User: A glutamate sits on a strand in a site otherwise made of loops. How does an antibody Fv meet this surface of the DUF192 domain-containing protein from Mycoplasmopsis arginini?

Target: MNITIGGKNIPGEYLTNPEDIQRGMMGRTSLDGCMVFKMSRGHHSFWMKNCLIPLDIVFVLNGRVTQIHRDCPPPDVHRMNPPRYTGIGDHVIEFEGGTCPDVKVGDKVGIYP

Starting Fv: VH: EVQLVESGGGLVQPGGSLRLSCAASGFTFSDYFMSWVRQAPGKGLEWVSVINMNGKAYYADSVKGRFTISRHNSKNTLYLQMNSLRAEDTAVYYCARGVFYFDVWGQGTTVTVSS VL: DIVMTQSPSFLSASVGDRVTITCRASQGIRRFRLAWYQQKPGKAPKLLIYAADKLESGVPSRFSGSGSGTEFTLTISSLQPEDFATYYCQQMDRNNRSTFGQGTKLEIK

The predicted pose of the binder on its target:
């Protein structure tokens, strides 16, 4: 699967079932391209429990960016409650932190399963 | 309270085998990548191997094919099976916790490979 | 593998001096993959800096890290007698393989 965002075509993994979505980036030490989460339309809250790398987390609704969380750090070994990252969308797109194209809320996103 | 304790070092002849153990306590062992790092006498640190939470292992080229890292999560124990030992494998072997940085280290166990 | 090259390999300095140790990577690396360690004779290494610039708990604030891409630095702002040690940089690459720099031995005059 691939996406178009910020004028770039980016290959990705497409996650649609609840178990895959819950697992997400857990235990991964790198991400080439992106990870795309198919969600029910609505308000979502993502957290980085058991994630090992920093992530850019982008919420998308009807092919438009609704919220961007850049360079979200993995949980500090000294923190017990990792922060949550929220947005409204029908998809969430994760990138290795610092690799999401330079886009802003309202920009177009093409998602091609 | 968080501790790593290595054991199983000793004197062994070239071509011999040795198994190192690392006992972990004070943290949820199954949640962490674990590494072996060695240091030859008077030399710098050399990463040897890492094992992820699911048992997938990665090795330095200098030991690949001769050493096997493993873990037993219910026993909170990391292992290093060393086969076909060479004089160049003489070192202090440290057990270390972490992925991109090693925040907990054991005291080390000494392996001497000599005729 | 990514080769980590430290400079200098050996350094002699006085108490109170500002000391800078450089680590160069053979290819660019992300900041979250880079760490610095202190090792005193006969002891295990101790983590000082992780993610290039984050100070590990219990490490004195005179230690700091900086850099990105291929060049990273460890700075001791005012050298203390207990800072006599060897210092290492380290990274883990995208293939889960880690490498250390060759070390910088710091002696106090």
């Amino acid at each position: 699967m691939n996406i178009t965002i910020g004028g770039k075509n980016i290959p990705g993994e497409y996650l649609t079932n609840p178990e895959d979505i819950q697992r997400g980036m857990m235990g991964r030490t790198s991400l080439d391209g992106c990870m795309v989460f198919k969600m029910s339309r609505g308000h979502h809250s993502f957290w980085m429990k058991n994630c090992l790398i920093p992530l850019d987390i982008v919420f998308v609704l009807n092919g438009r960016v609704t919220q961007i969380h850049r360079d979200c750090p993995p949980p500090d070994v000294h923190r017990m409650n990792p922060p949550r990252y929220t947005g409204i969308g029908d998809h969430v797109i994760e990138f290795e932190g610092g690799t999401c194209p330079d886009v802003k809320v309202g920009d177009k996103v093409g998602i091609y399963p | 309270e968080v501790q790593l304790v290595e054991s199983g070092g000793g004197l062994v002849q070239p071509g011999g085998s040795l198994r190192l153990s690392c006992a972990a306590s004070g943290f949820t062992f199954s949640d962490y990548f674990m590494s072996w790092v060695r240091q030859a006498p008077g030399k710098g640190l050399e990463w040897v191997s890492v094992i992820n939470m699911n048992g997938k292992a990665y090795y330095a080229d200098s030991v690949k094919g001769r050493f096997t890292i493993s873990r037993h999560n219910s026993k909170n124990t990391l292992y290093l099976q060393m086969n076909s030992l060479r004089a160049e494998d003489t070192a202090v072997y440290y057990c270390a916790r972490g992925v991109f940085y090693f925040d907990v280290w054991g005291q080390g166990t000494t392996v001497t490979v000599s005729s | 593998d990514i080769v980590m090259t430290q400079s200098p390999s050996f350094l002699s300095a006085s108490v109170g001096d500002r000391v800078t140790i450089t680590c160069r990577a053979s290819q660019g690396i992300r900041r979250f993959r880079l760490a610095w360690y202190q090792q005193k004779p006969g002891k295990a290494p101790k983590l000082l800096i992780y993610a290039a610039d984050k100070l590990e708990s219990g490490v004195p604030s005179r230690f700091s890290g900086s850099g990105s891409g291929t060049e990273f630095t460890l700075t001791i702002s005012s050298l203390q007698p207990e800072d006599f040690a060897t210092y290492y940089c380290q990274q883990m690459d995208r293939n889960n393989r880690s490498t250390f720099g060759q070390g910088t031995k710091l002696e106090i005059k």

Reply: That glutamate is target E96. It and target D32 pair with light chain (LC) arginines, while heavy chain (HC) side chains rest against target T29, L52 and I53. Numbering is sequential along each chain, with no antibody scheme applied. All structures and binding effects here are computed, and however reasonable they look, none is a measurement.

User: The starting design is the baseline. Its LC R94, in CDR-L3, forms salt bridges with target D32 and E96, hydrogen-bonds to the L31 backbone and lies against S30. What does LC R94→S do?

Reply: This design is predicted to bind worse. Serine makes only a backbone hydrogen bond with target S30. It is short and neutral, so the loss probably comes from leaving the carboxylates without this positive partner.

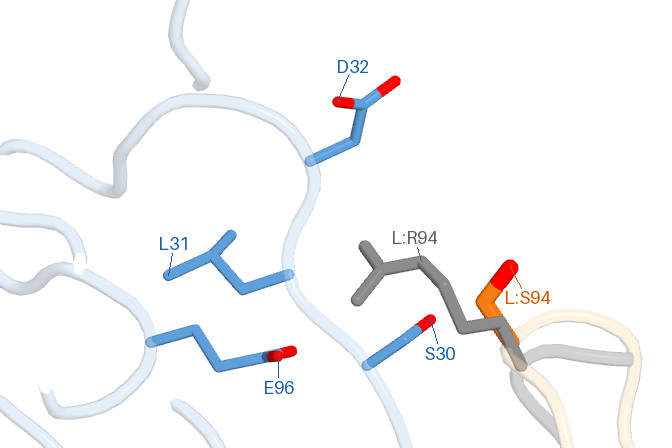
LC R94→S near target S30, L31, D32 and E96, with the old side chain gray, the new one orange and target residues blue. Throughout, dashed lines are the polar contacts of just the one model drawn; some don't hold up in repeat predictions, and the text doesn't count them.

User: HC F33, in CDR-H1, rests against target T29 and L52. What about HC F33→W?

Reply: Predicted binding is essentially unchanged, so F33 stays. Tryptophan touches the same residues, while HC V99 loses target L52 and LC R94 loses its packing against target S30. In these surroundings, the larger ring seems to bring no net gain.

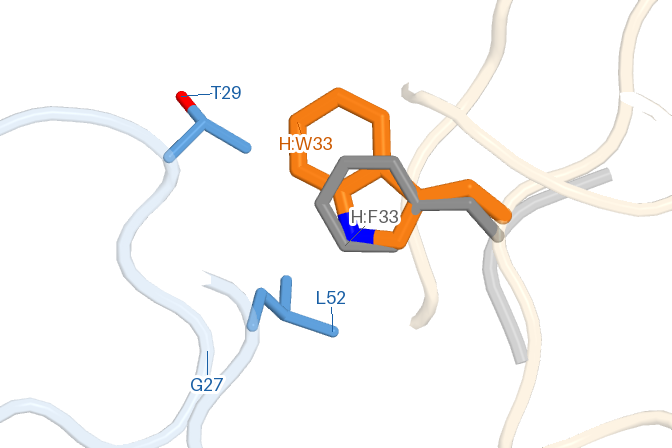
HC F33→W with target G27, T29 and L52.

User: LC S57, in CDR-L2, just grazes target H78. How does LC S57→A fare?

Reply: It makes no appreciable difference to predicted binding. Alanine has no persistent contact with the target, suggesting that the serine hydroxyl contributes little.

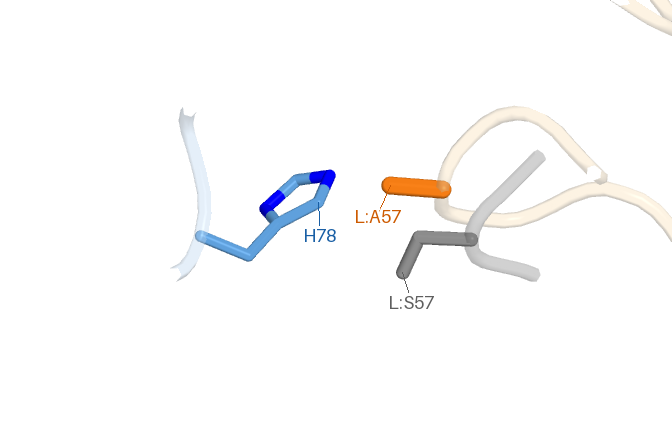
LC S57→A beside target H78.

User: The framework residue LC Y50 hydrogen-bonds to target D76. What happens with LC Y50→R?

Reply: The design is predicted to bind about as well as the baseline. Arginine only brushes target D76. Elsewhere, LC R30 gains a salt bridge with target D71, and HC V99 loses target L52. These shifts may cancel, and the mutation is not kept.

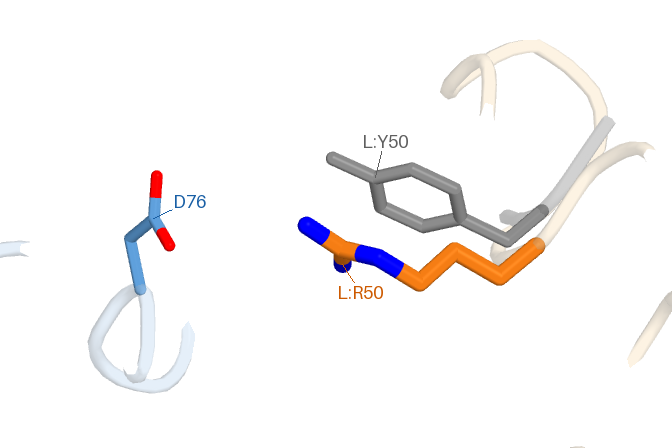
LC Y50→R beside target D76.

User: Back at LC S57 and its faint contact with target H78, what does LC S57→P give?

Reply: Predicted binding stays level. Proline, like alanine, makes no lasting target contact. The loop appears to tolerate its rigidity without profiting from it.

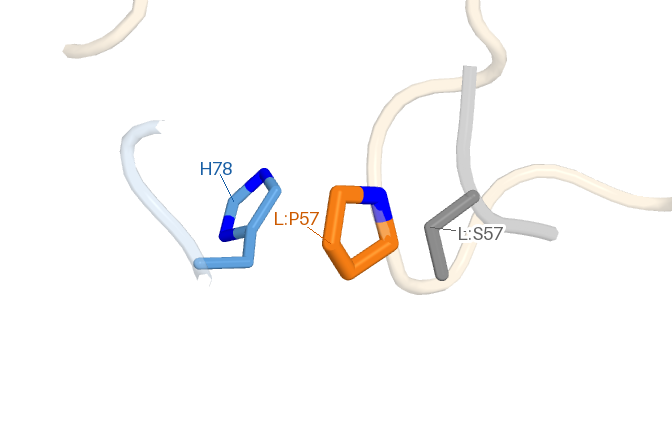
LC S57→P beside target H78.

User: LC R30, in CDR-L1, has a salt bridge to target E96 and a hydrogen bond to the G97 backbone. And LC R30→N?

Reply: Predicted binding is reduced. The modelled complex is too uncertain to say what asparagine touches. Losing arginine's charge and reach is a plausible cause, though no reliable structure backs that up.

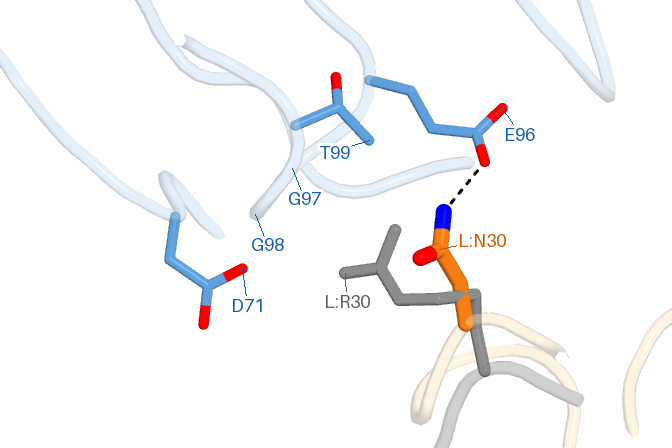
LC R30→N with target D71, E96, G97, G98 and T99.

User: LC N96, in CDR-L3, hydrogen-bonds to target T29. What comes of LC N96→D?

Reply: Predicted binding is about the same, and N96 remains. Aspartate keeps the hydrogen bond and also nestles against target T29. Either similarly sized side chain can accept a bond from a threonine hydroxyl, which may explain the tolerance.

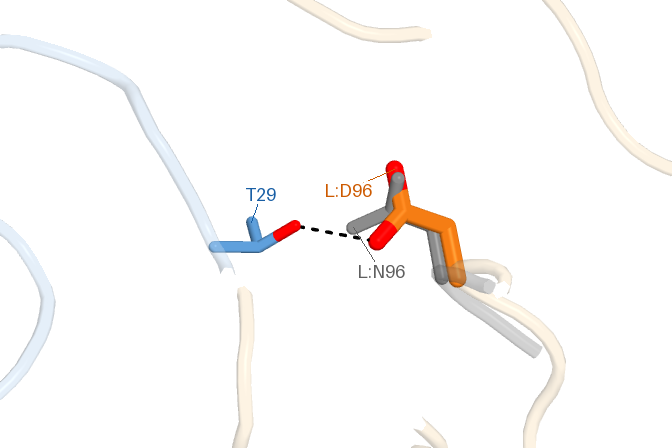
LC N96→D beside target T29.

User: HC F100, in CDR-H3, lies against target T29, L52 and I53. What is the effect of HC F100→L?

Reply: This design is predicted to bind better and becomes the baseline. Leucine itself touches only target L52, but HC V99 switches from L52 to T29, and LC M92 also reaches T29. A smaller hydrophobic side chain may let its neighbors settle more closely around that threonine.

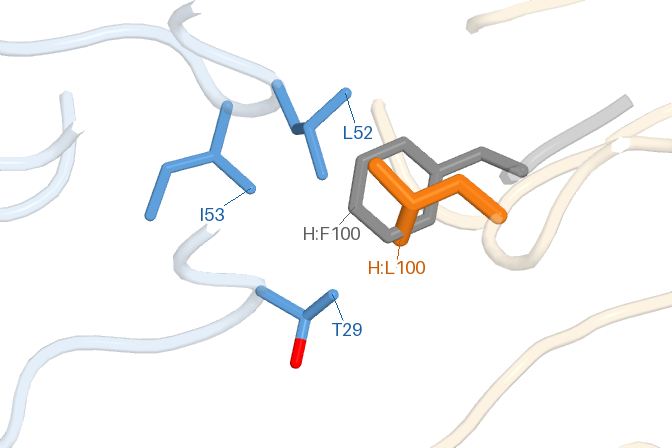
HC F100→L with target T29, L52 and I53.

User: LC F32, in CDR-L1, sits against target I53, P54 and E96. How about LC F32→Y?

Reply: The mutation reduces predicted binding, so F32 stays. Tyrosine retains target I53 and P54 and hydrogen-bonds to E96, while LC R94 gains a backbone hydrogen bond with target S30. The new bonds don't explain the decline. Perhaps the hydroxyl is costly to strip of water, or intrudes on a glutamate already paired with arginines.

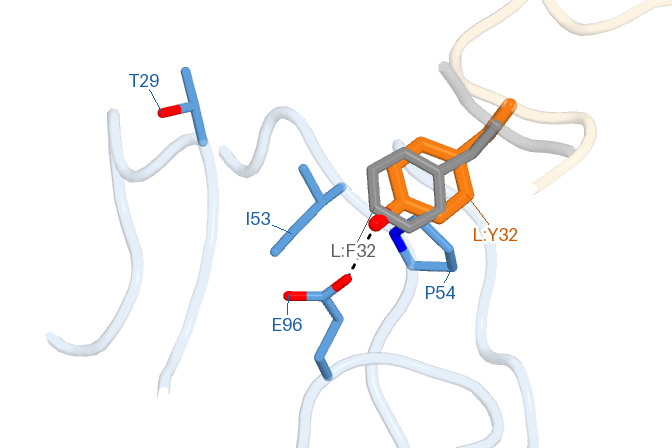
LC F32→Y with target T29, I53, P54 and E96.

User: With HC L100 in place, HC F33 still contacts target T29 and L52. What does HC F33→W do on this baseline?

Reply: Here predicted binding is improved, and W33 is carried forward. Tryptophan stays against target T29, gives up L52 and hydrogen-bonds to the G27 backbone, while LC M92 loses T29. The indole NH offers a donor that phenylalanine lacks. Since this mutation was neutral alongside HC F100, the leucine probably allows the ring a more useful position.

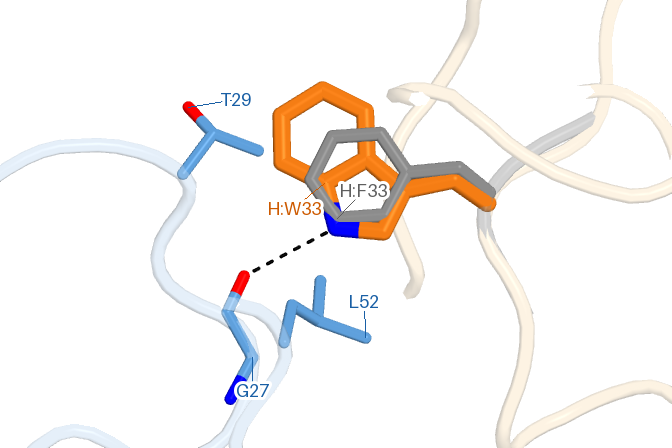
HC F33→W on the HC L100 baseline, with target G27, T29 and L52.

User: LC R33, in CDR-L1, hydrogen-bonds to the backbone of target T29. What follows from LC R33→K?

Reply: The lysine design is predicted to bind worse. K33 finds no stable partner on the target, and LC R94 loses its bond to the target L31 backbone. Charge alone is apparently not enough here: arginine's reach and flat array of hydrogen-bond donors seem to matter.

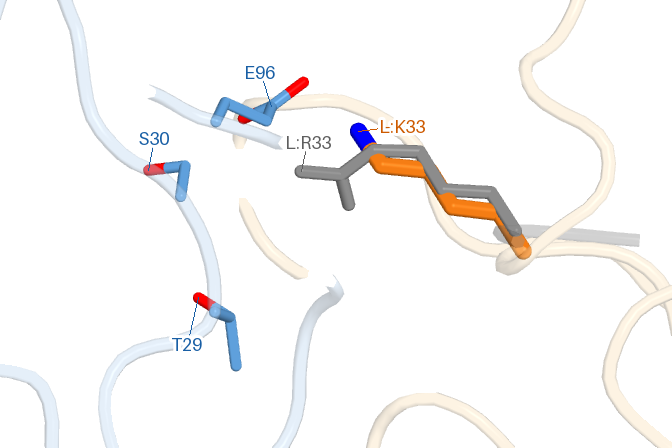
LC R33→K with target T29, S30 and E96.

User: LC R30 still engages target E96 and the G97 backbone. What about LC R30→H?

Reply: Predicted binding drops. Histidine preserves the bond to target G97 but not the salt bridge. It is shorter than arginine and mostly neutral, so this result and the asparagine one both suggest a need for a long, positive side chain.

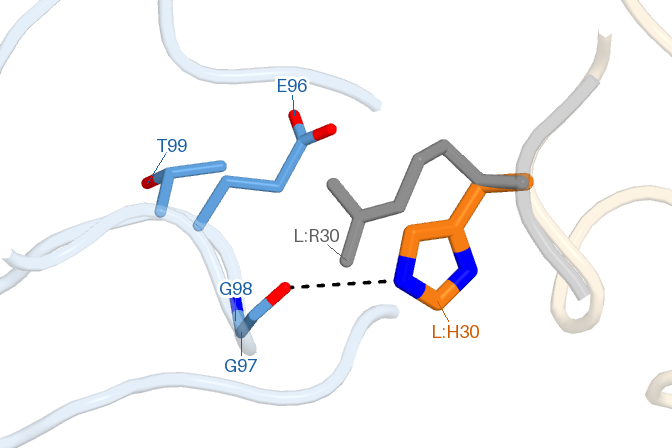
LC R30→H with target E96, G97, G98 and T99.

User: Returning to LC R33 and its bond to the target T29 backbone, how does LC R33→N do?

Reply: It is predicted to bind far worse, and the baseline keeps its arginines. Asparagine makes no sustained target contact. LC R30 loses its bond to target G97, LC F32 leaves target E96, and LC R94 loses its bond to target L31. New contacts, LC F32 with target P74 and LC M92 with target T29, do not make up for this. R33 likely helps hold the surrounding light chain residues in position, a role that a short, neutral side chain fills even less well than lysine.

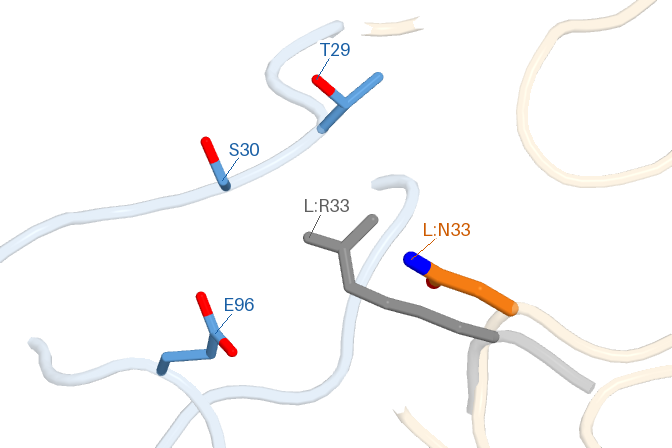
LC R33→N with target T29, S30 and E96.

User: LC S57 skims target H78, and LC M92, in CDR-L3, has no consistent target contact on this baseline. What happens with LC S57→H and LC M92→L together?

Reply: Predicted binding is improved, and both mutations join the baseline. H57 leans against target H78, and L92 against target T29. The histidine ring may span a gap that serine, alanine and proline cannot, while branched leucine may sit more steadily than flexible methionine. Neither mutation appears alone, so the gain can't be assigned to either.

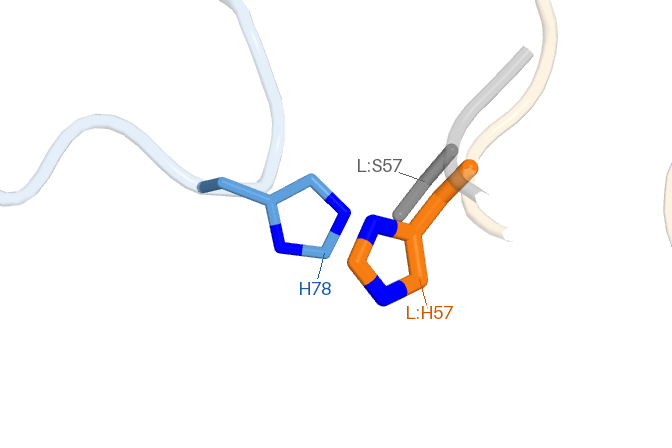
LC S57→H beside target H78.

User: HC Y101, in CDR-H3, makes no regular contact with the target. What does HC Y101→K do?

Reply: This design is predicted to bind better, so K101 is kept. Lysine makes no regular contact either, leaving the gain unexplained by the interface. An effect on loop shape or a longer-range attraction to acidic target residues is possible, but speculative.

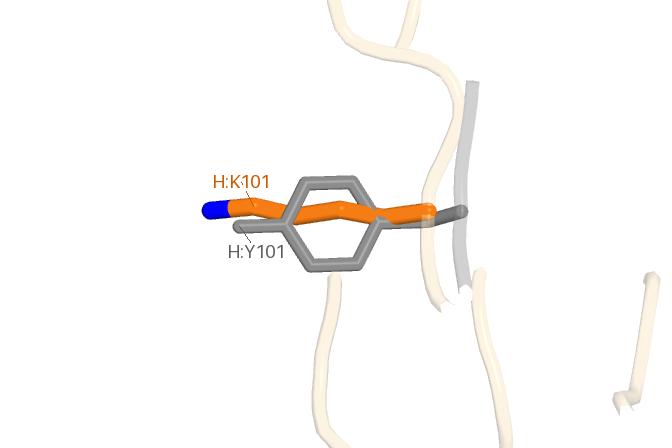
HC Y101→K, with no target residue near enough to be drawn.

User: Which design is best overall?

Reply: The one combining HC F33→W, F100→L and Y101→K with LC S57→H and M92→L. It is predicted to bind far better than the start, and its interface is modelled with confidence.

Final Fv: VH: EVQLVESGGGLVQPGGSLRLSCAASGFTFSDYWMSWVRQAPGKGLEWVSVINMNGKAYYADSVKGRFTISRHNSKNTLYLQMNSLRAEDTAVYYCARGVLKFDVWGQGTTVTVSS VL: DIVMTQSPSFLSASVGDRVTITCRASQGIRRFRLAWYQQKPGKAPKLLIYAADKLEHGVPSRFSGSGSGTEFTLTISSLQPEDFATYYCQQLDRNNRSTFGQGTKLEIK

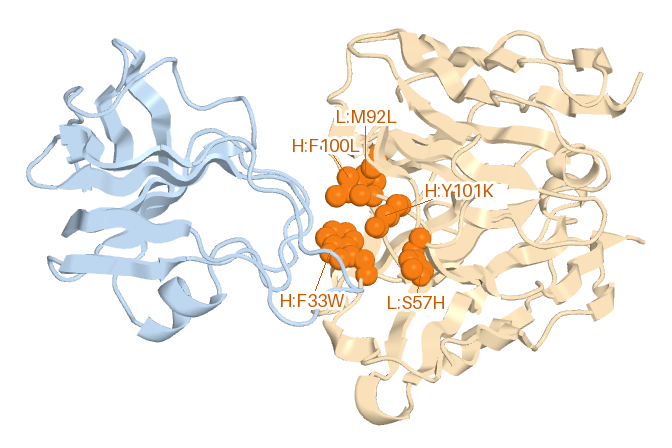
The whole final complex, with the target pale blue, the binder pale orange and side chains that differ from the start as orange spheres.

User: What does this target want from a binder?

Reply: The predictions favor arginine at LC 30, 33 and 94. R30 pairs with target E96 and bonds to the G97 backbone, R94 pairs with target D32 and E96, and R33 holds the target T29 backbone. Beside them, LC 32 does better with a plain phenyl ring against target I53, P54 and E96.

Around target T29 and L52, they favor well-fitted hydrophobic side chains: leucine at HC 100 and, with it, tryptophan at HC 33 to reach the target G27 backbone. HC V99 lies against T29 and HC M53 against G27, while either asparagine or aspartate at LC 96 can hydrogen-bond to T29. LC H57 and L92 are favored as a pair, and HC K101 for reasons that remain unclear.

The predictions argue against shortening or neutralizing those arginines, substituting lysine at LC 33, or adding a hydroxyl to the ring at LC 32.